The binder covers a mostly helical face of the immunity protein Imm6 from Bacillales, where nonpolar side chains lie among acidic and other polar ones, with loops at the margins. All structures and effects on binding described here are inferred by computation, and none has been observed experimentally.

Target sequence: MSNINKLSSDTQVVFLLILSSKIIDIISTSDGYQEAKEALEVCWKWVENKNVSGDSIYEYLDNGDETGLLIQMQYEKDEQKVNVWNCVIDAIAFTNWKAYQNDGEKYLPAPIEAVDEDLINHFITSFNLVDSSDALIIERVENYLLTNFPSSNSSLIVKSEIMKAIFE

The starting design is a 73-residue minibinder: GAIKAFRELHDAFKEYAKANGMDFELSKSQMKEGEDIIEAEGLKTPQELRRVLRQFLSLDEMQLFMLHLRDNN

Backbone model:
Amino acid sequence: MSNINKLSSDTQVVFLLILSSKIIDIISTSDGYQEAKEALEVCWKWVENKNVSGDSIYEYLDNGDETGLLIQMQYEKDEQKVNVWNCVIDAIAFTNWKAYQNDGEKYLPAPIEAVDEDLINHFITSFNLVDSSDALIIERVENYLLTNFPSSNSSLIVKSEIMKAIFE
Amino acid sequence: GAIKAFRELHDAFKEYAKANGMDFELSKSQMKEGEDIIEAEGLKTPQELRRVLRQFLSLDEMQLFMLHLRDNN
């Protein structure tokens, strides 16, 4: 927990995206799964290249047509899957907050306006409620990121290399 | 009317949130802003009123609101 604060903002996003990628398939049978995967991929593109706007990320969460990921969450009946939704939504929202900051946007949607770094703790609480077989994954990801992406060094973020290093 | 339905939606979520460990309530200015939107746009349906309420919710309030809707249809 305290070690997460040593990570840069971009690396905090990567932390959330790695862990979300590990558990997202638990909701593979839920409506909205494909959209959630797509939203995570867009978040990866943002942290790698900064080439996605905050508004375009937010449209995955609540786009006004009643199909956003927040809206889809209301149809989830399985409490374990609710915890997965909370993690995925937290990861997207934290990335979205950073994307809006990078854009210099002054007026944010209400769900994003109130976001701060405590959202990472909310994510971890939800993640620990998911029935994961890898009890040390959070510590392993944290240590990997502290070693390979120290805040004093601008290492390139490449999703495929990171995911391979963590999971293969 | 629609204004009464909006206040009832708000009050129901407030009670659900309290039962789940969250103190939630729109400020007087937020309530007035929501009511003004409903009147100006002629909003009537439960879906439209939920959309108005969502404009004022933080992320954790929104996540809990979705569970409220799930549990109370």

At the start, the binder's helix 4 runs across the target's L70, I71, M73 and Q74, while its helix 3 faces the target's D62 and E66. Each variant is built on the working design, the best so far, and compared with it.

Q47M+L59N scores far below the starting design. Binder L59 lies against the target's L70, A93, P111 and L119, a nonpolar patch that should suit leucine better than an amide. The binder adopts another pose, with N59 hydrogen-bonding to target H122 and S126, and position 47 loses its contact with target E66.

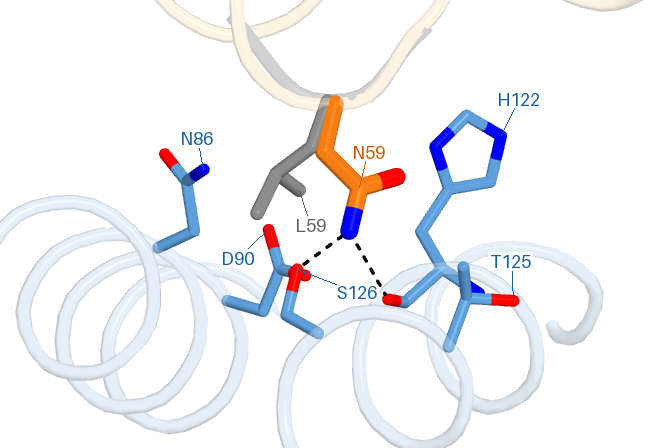
L59N near target N86, H122 and S126, with the old binder laid onto the new pose, the old side chain gray, the new one orange and target residues blue. Each close-up shows one of several predicted models, with close polar atoms joined by dashes; the text follows the consensus of the predictions, so the two can differ.

The predicted effect of S58I+M62W is negative. Binder M62 rests on target L70, whereas the tryptophan, in a changed pose, meets target A114, V115, L119 and H122 and hydrogen-bonds to D90. Its ring may be too bulky for the original fit. Loop position 58 makes only glancing contact before and after.

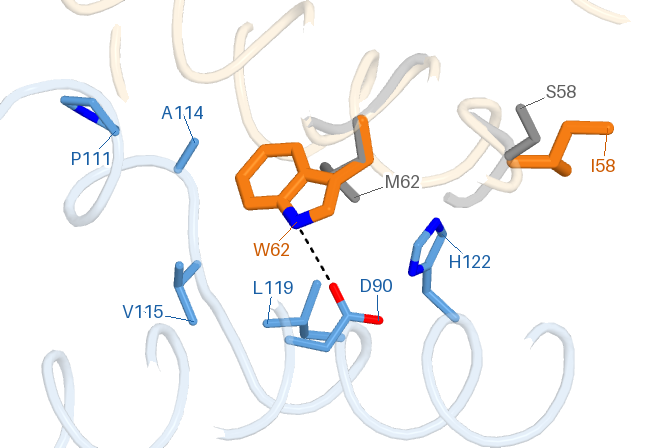
M62W and S58I near target D90, A114, L119 and H122, with the old binder laid onto the new pose.

F56M+Q63N is inferior by the score. Binder Q63, in helix 4, lies against target M73 and I89 and hydrogen-bonds to N86 and D90. Asparagine, one carbon shorter, loses these contacts, probably for lack of reach. Position 56 grazes target A110 either way, and new hydrogen bonds from binder residues 54 and 55 do not compensate.

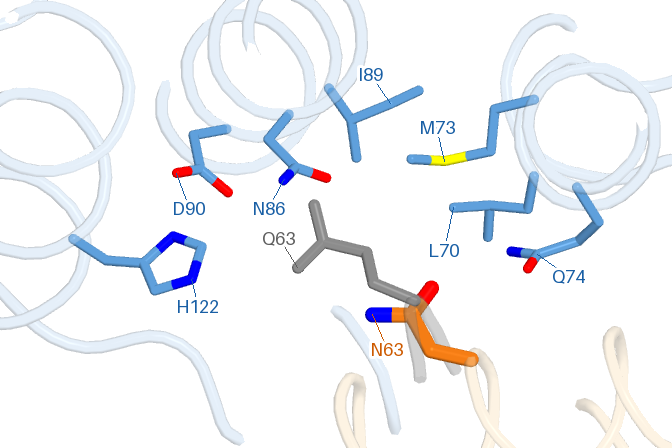
Q63N with target M73, N86, I89 and D90.

For L59R+M66F, the predicted effect is strongly negative. The complex cannot be placed reliably, so only the old contacts offer clues. Arginine brings a charge to the nonpolar patch around binder L59, and phenylalanine puts a rigid ring where flexible M66 fits against target L70, I71 and Q74. Either could be responsible.

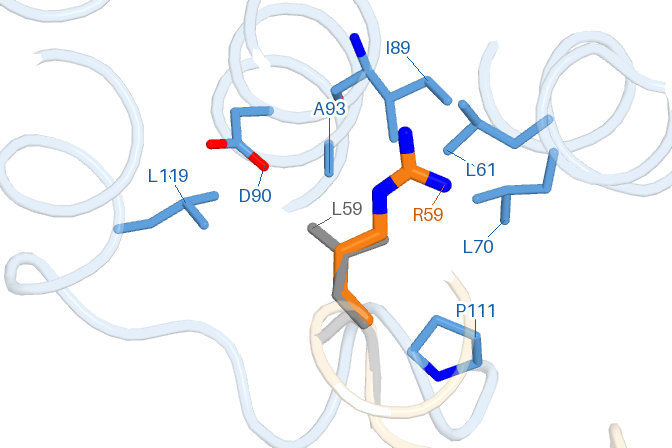
L59R laid onto the earlier pose, among target L70, A93, P111 and L119.

Q55M+Q63Y scores above the starting design. Binder Y63 keeps the contacts with target M73 and I89, adds packing against D90 and H122, and hydrogen-bonds to D90 and the backbone of N86. A ring with a polar tip plausibly suits this mixed surface. Position 55 still only skims target A110, making tyrosine the likelier contributor, though it is not tested alone. Both edits enter the working design.

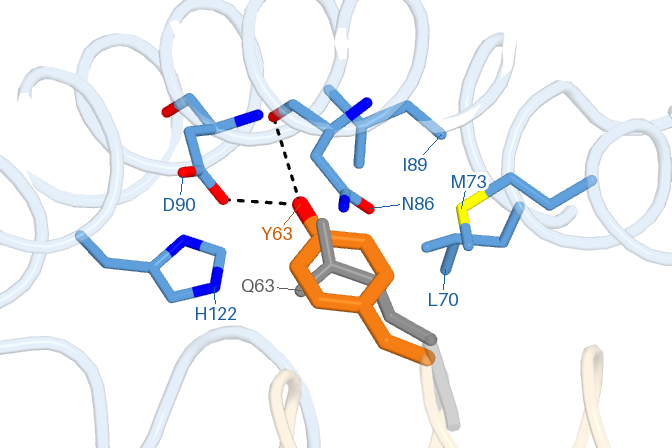
Q63Y with target M73, N86, I89, D90 and H122.

The predicted effect of A19E+R50H is positive. Neither binder position, in helices 1 and 3 respectively, touches the target consistently before or after, so the contacts do not explain the gain. Both edits are carried forward.

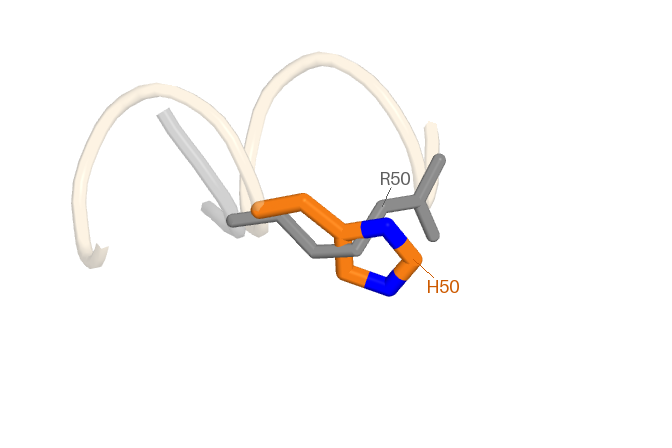
R50H, with no target residue near enough to draw.

R54H+L69S falls far below the working design in score. Binder R54, in helix 3, forms salt bridges with target D62 and E66 and lies against I71. Histidine, shorter and mostly neutral, loses the bridges. Serine also gives up binder L69's contact with target Q74, and binder M66 comes away from target L70 and I71, so the damage spans both helices.

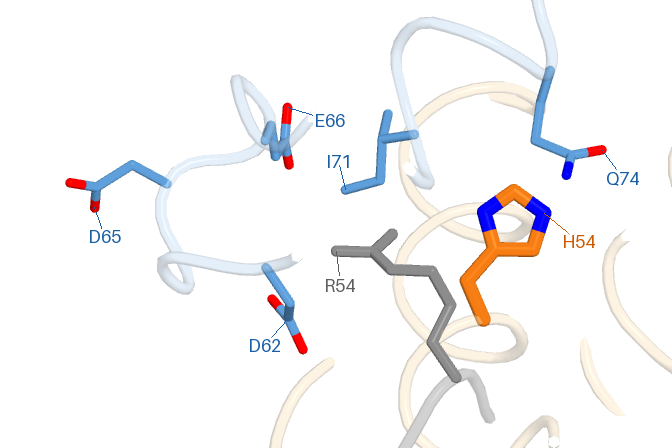
R54H with target D62, E66, I71 and Q74.

S58F+R70Y is markedly inferior by the score, and no dependable pose emerges. Binder R70, in helix 4, ordinarily lies along target Q74, hydrogen-bonds to the backbone of E76 and forms a salt bridge with E79. Tyrosine cannot supply that charge, though phenylalanine might also crowd the binder's loop near target A110 and P111.

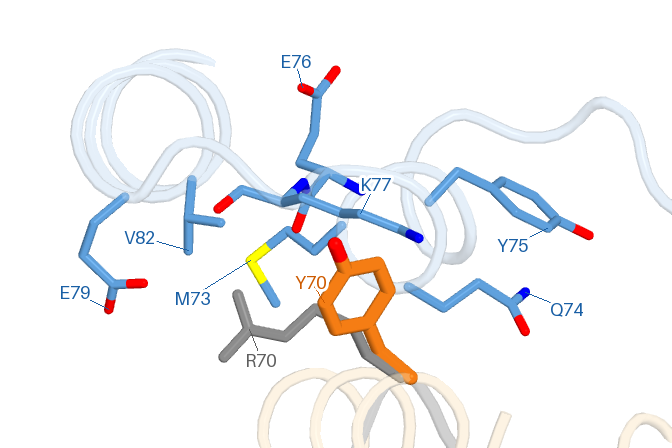
R70Y laid onto the earlier pose, beside target Q74, E76 and E79.

R51Q+Y63R has a negative predicted effect. Binder R63 forms a salt bridge with target D90 and still touches M73, but loses the tyrosine's packing against I89 and H122. This suggests that charge pairing is a poor substitute for the ring. In helix 3, position 51 trades contact with target G64 for a hydrogen bond to E66.

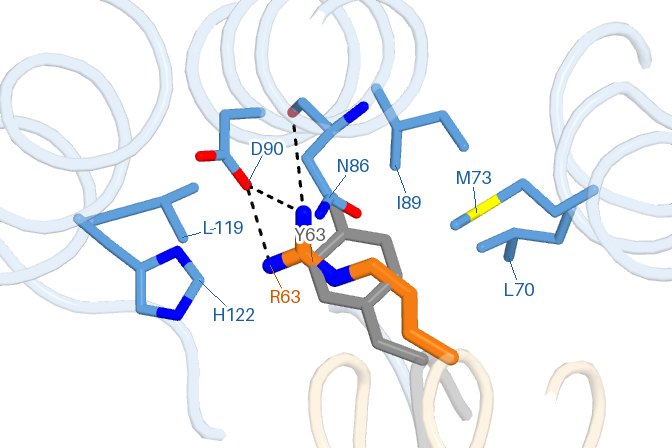
Y63R with target M73, I89, D90 and H122.

Y63H+R70K scores well below the working design, with the binder's placement left uncertain. Both edits look conservative, but histidine is shorter than tyrosine and may not span target M73 and D90. Lysine retains the charge facing target E79 but lacks arginine's broad hydrogen-bonding group. Their effects cannot be separated.

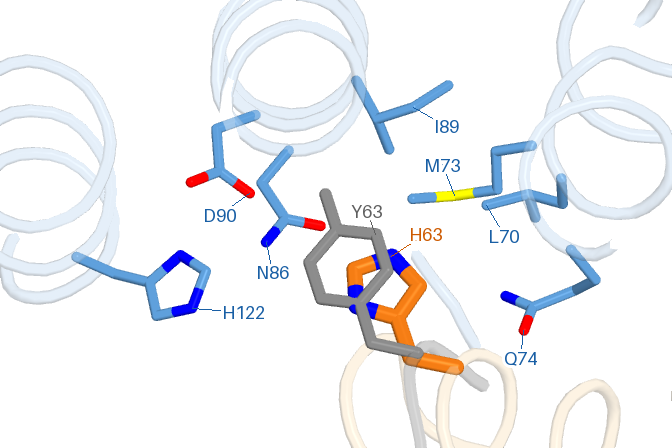
Y63H with target M73, N86, I89 and D90.

With Q47E+F56D+L67E, the predicted effect is negative and large. Binder E47 retains only a slight touch with target E66, D56 still grazes A110, and E67 loses the leucine's light contact with V82. Binder R70 also loses its salt bridge to target E79. Added negative charge may be repelled by this acidic face.

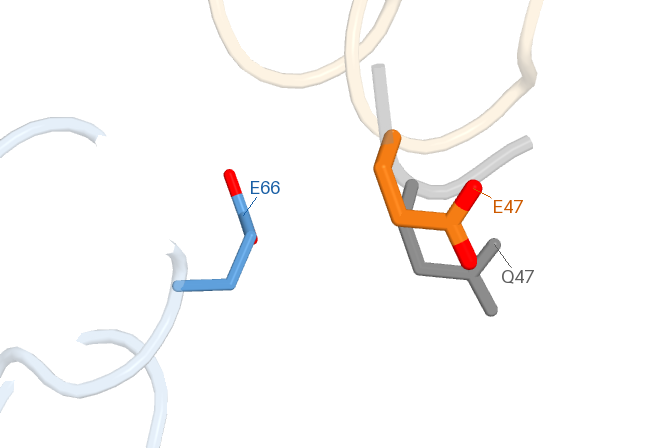
Q47E beside target E66.

Q47Y+R51Q+L57N is far inferior by the score and yields no trustworthy pose. The edits replace binder side chains that touch target E66 and G64, and make polar a loop leucine near target A110 and P111. These modest contacts do not readily explain so large a drop.

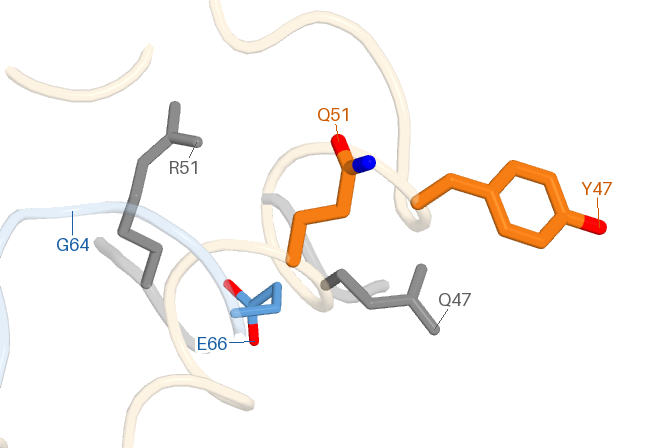
Q47Y and R51Q laid onto the earlier pose, near target G64 and E66.

G1S+L57I+L64A is superior by the score. Binder positions 1 and 64 have no lasting target contact, and I57, like the leucine, only brushes target A110 and P111. Elsewhere, binder L67 settles against target M73, while Q47 and R51 lose their packing on target E66 and G64. A subtle reseating may help, but no single edit can be credited. All three join the working design.

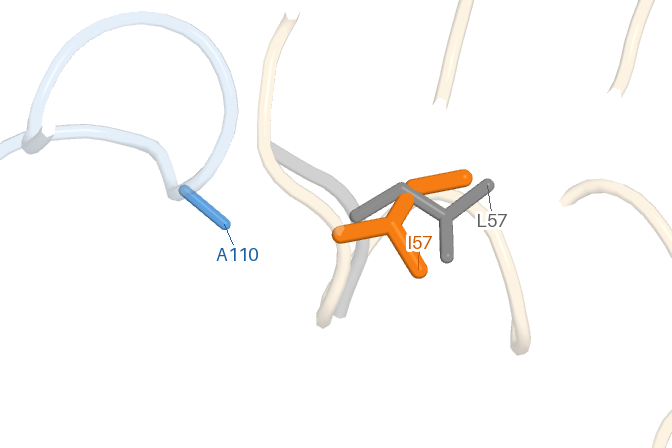
L57I beside target A110.

M62D+Y63I+L69E has a strongly negative predicted effect, and its pose is unresolved. Acidic side chains replace the binder methionine on target L70 and the leucine on target Q74, while isoleucine removes the hydroxyl available to target D90. Each change plausibly undermines helix 4's fit.

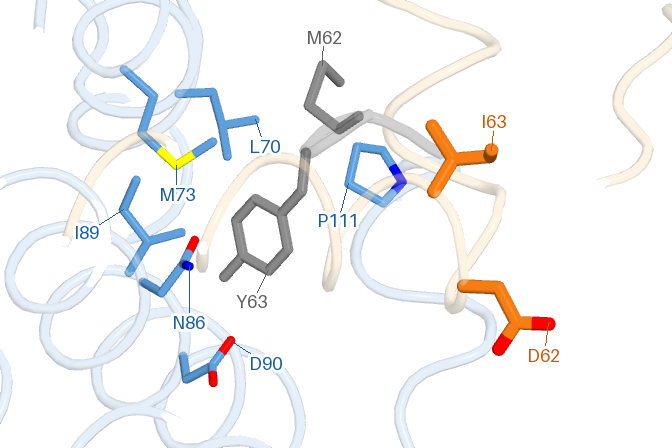
Y63I and M62D laid onto the earlier pose, near target L70, M73, I89 and D90.

R54N+L67M scores far below the working design. Binder N54 makes only faint contact with target D62 and P111, and the arginine's salt bridges are gone. Position 67 shifts from target M73 to V82 and remains nonpolar, so the missing charge at 54 seems the larger problem.

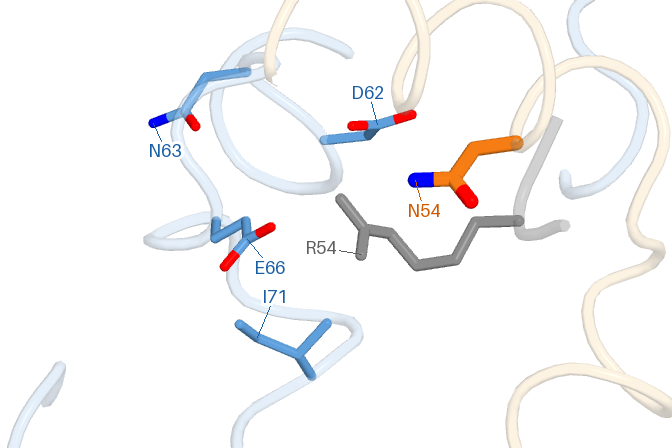
R54N with target D62, N63, E66 and I71.

By the score, R54T+L69A is greatly inferior, and the binder finds no reliable position. Threonine has neither the length nor the charge to bridge target D62 and E66, and alanine removes most of the side chain that meets target Q74. Both losses may contribute.

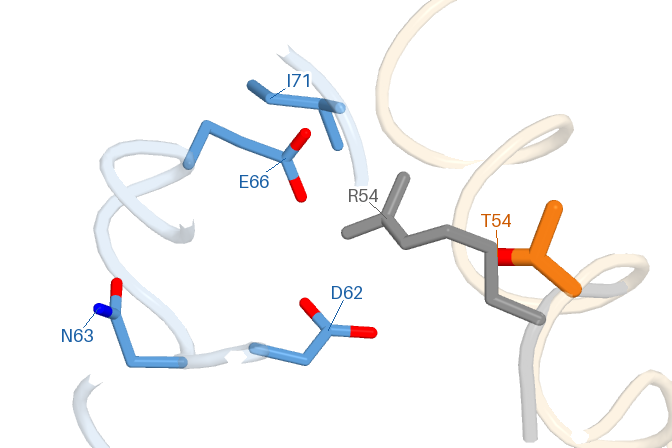
R54T laid onto the earlier pose, near target D62, E66 and I71.

The predicted effect of R51P+R54I is sharply negative. Binder I54 loses the salt bridges and scarcely reaches target I71, so nonpolar character alone seems insufficient here. Binder P51 does lie against target E66, but proline may also distort helix 3.

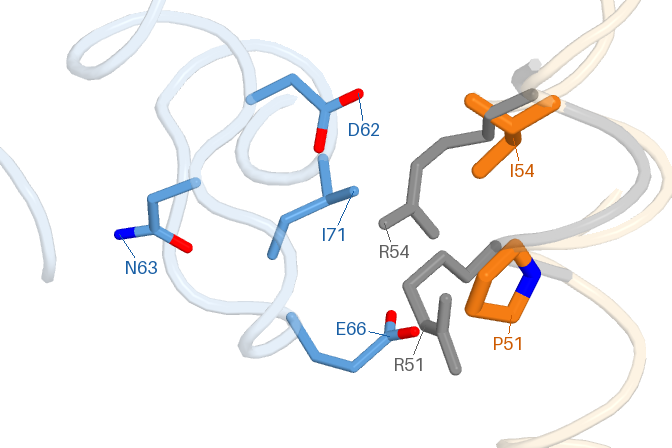
R54I and R51P with target D62, E66 and I71.

R51Q+M55K scores about level with the working design and is not adopted. Binder Q51 exchanges a slight touch on target E66 for a hydrogen bond to the backbone of G64, K55 still grazes target A110, and binder L67 loses its packing on target M73. This apparent tolerance suggests that the other edits drove the declines in earlier variants containing R51Q.

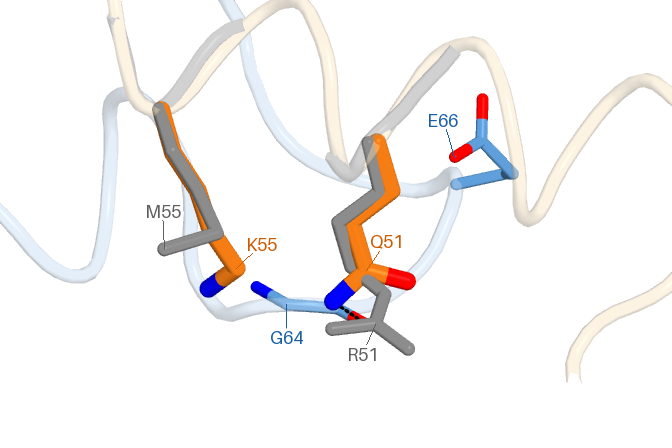
R51Q and M55K near target G64 and E66.

The best design overall carries G1S+A19E+R50H+Q55M+L57I+Q63Y+L64A. It scores far above the start, and its interface is predicted with confidence.

Final sequence: SAIKAFRELHDAFKEYAKENGMDFELSKSQMKEGEDIIEAEGLKTPQELHRVLRMFISLDEMYAFMLHLRDNN

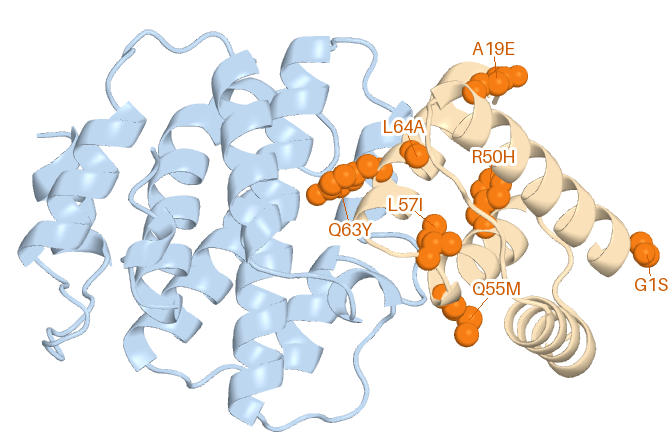
The final complex, with the target pale blue, the binder pale orange and side chains that differ from the start as orange spheres.

For this target, the predictions favor a nonpolar helix face flanked by arginines. Binder R54 pairs with target D62 and E66, and every variant replacing it scores far lower. Binder R70 meets target E76 and E79, and even the variant with lysine there fares poorly. Between them, the favored binder side chains are leucine at 59 against target P111 and L119, methionines at 62 and 66 over target L70, and leucines at 67 and 69 against target M73 and Q74, respectively. At binder position 63, tyrosine does best among the residues tried, covering target M73 and I89 while hydrogen-bonding to D90.

The predictions disfavor polar or charged residues at binder position 59, large rings at 62 or 66, shorter side chains at 63 or 69, and added acids facing the target. Binder positions 51 and 55 appear more forgiving, proline aside. Because every variant combines edits, these preferences remain inferences, best supported at position 54, where several different replacements accompany the same outcome.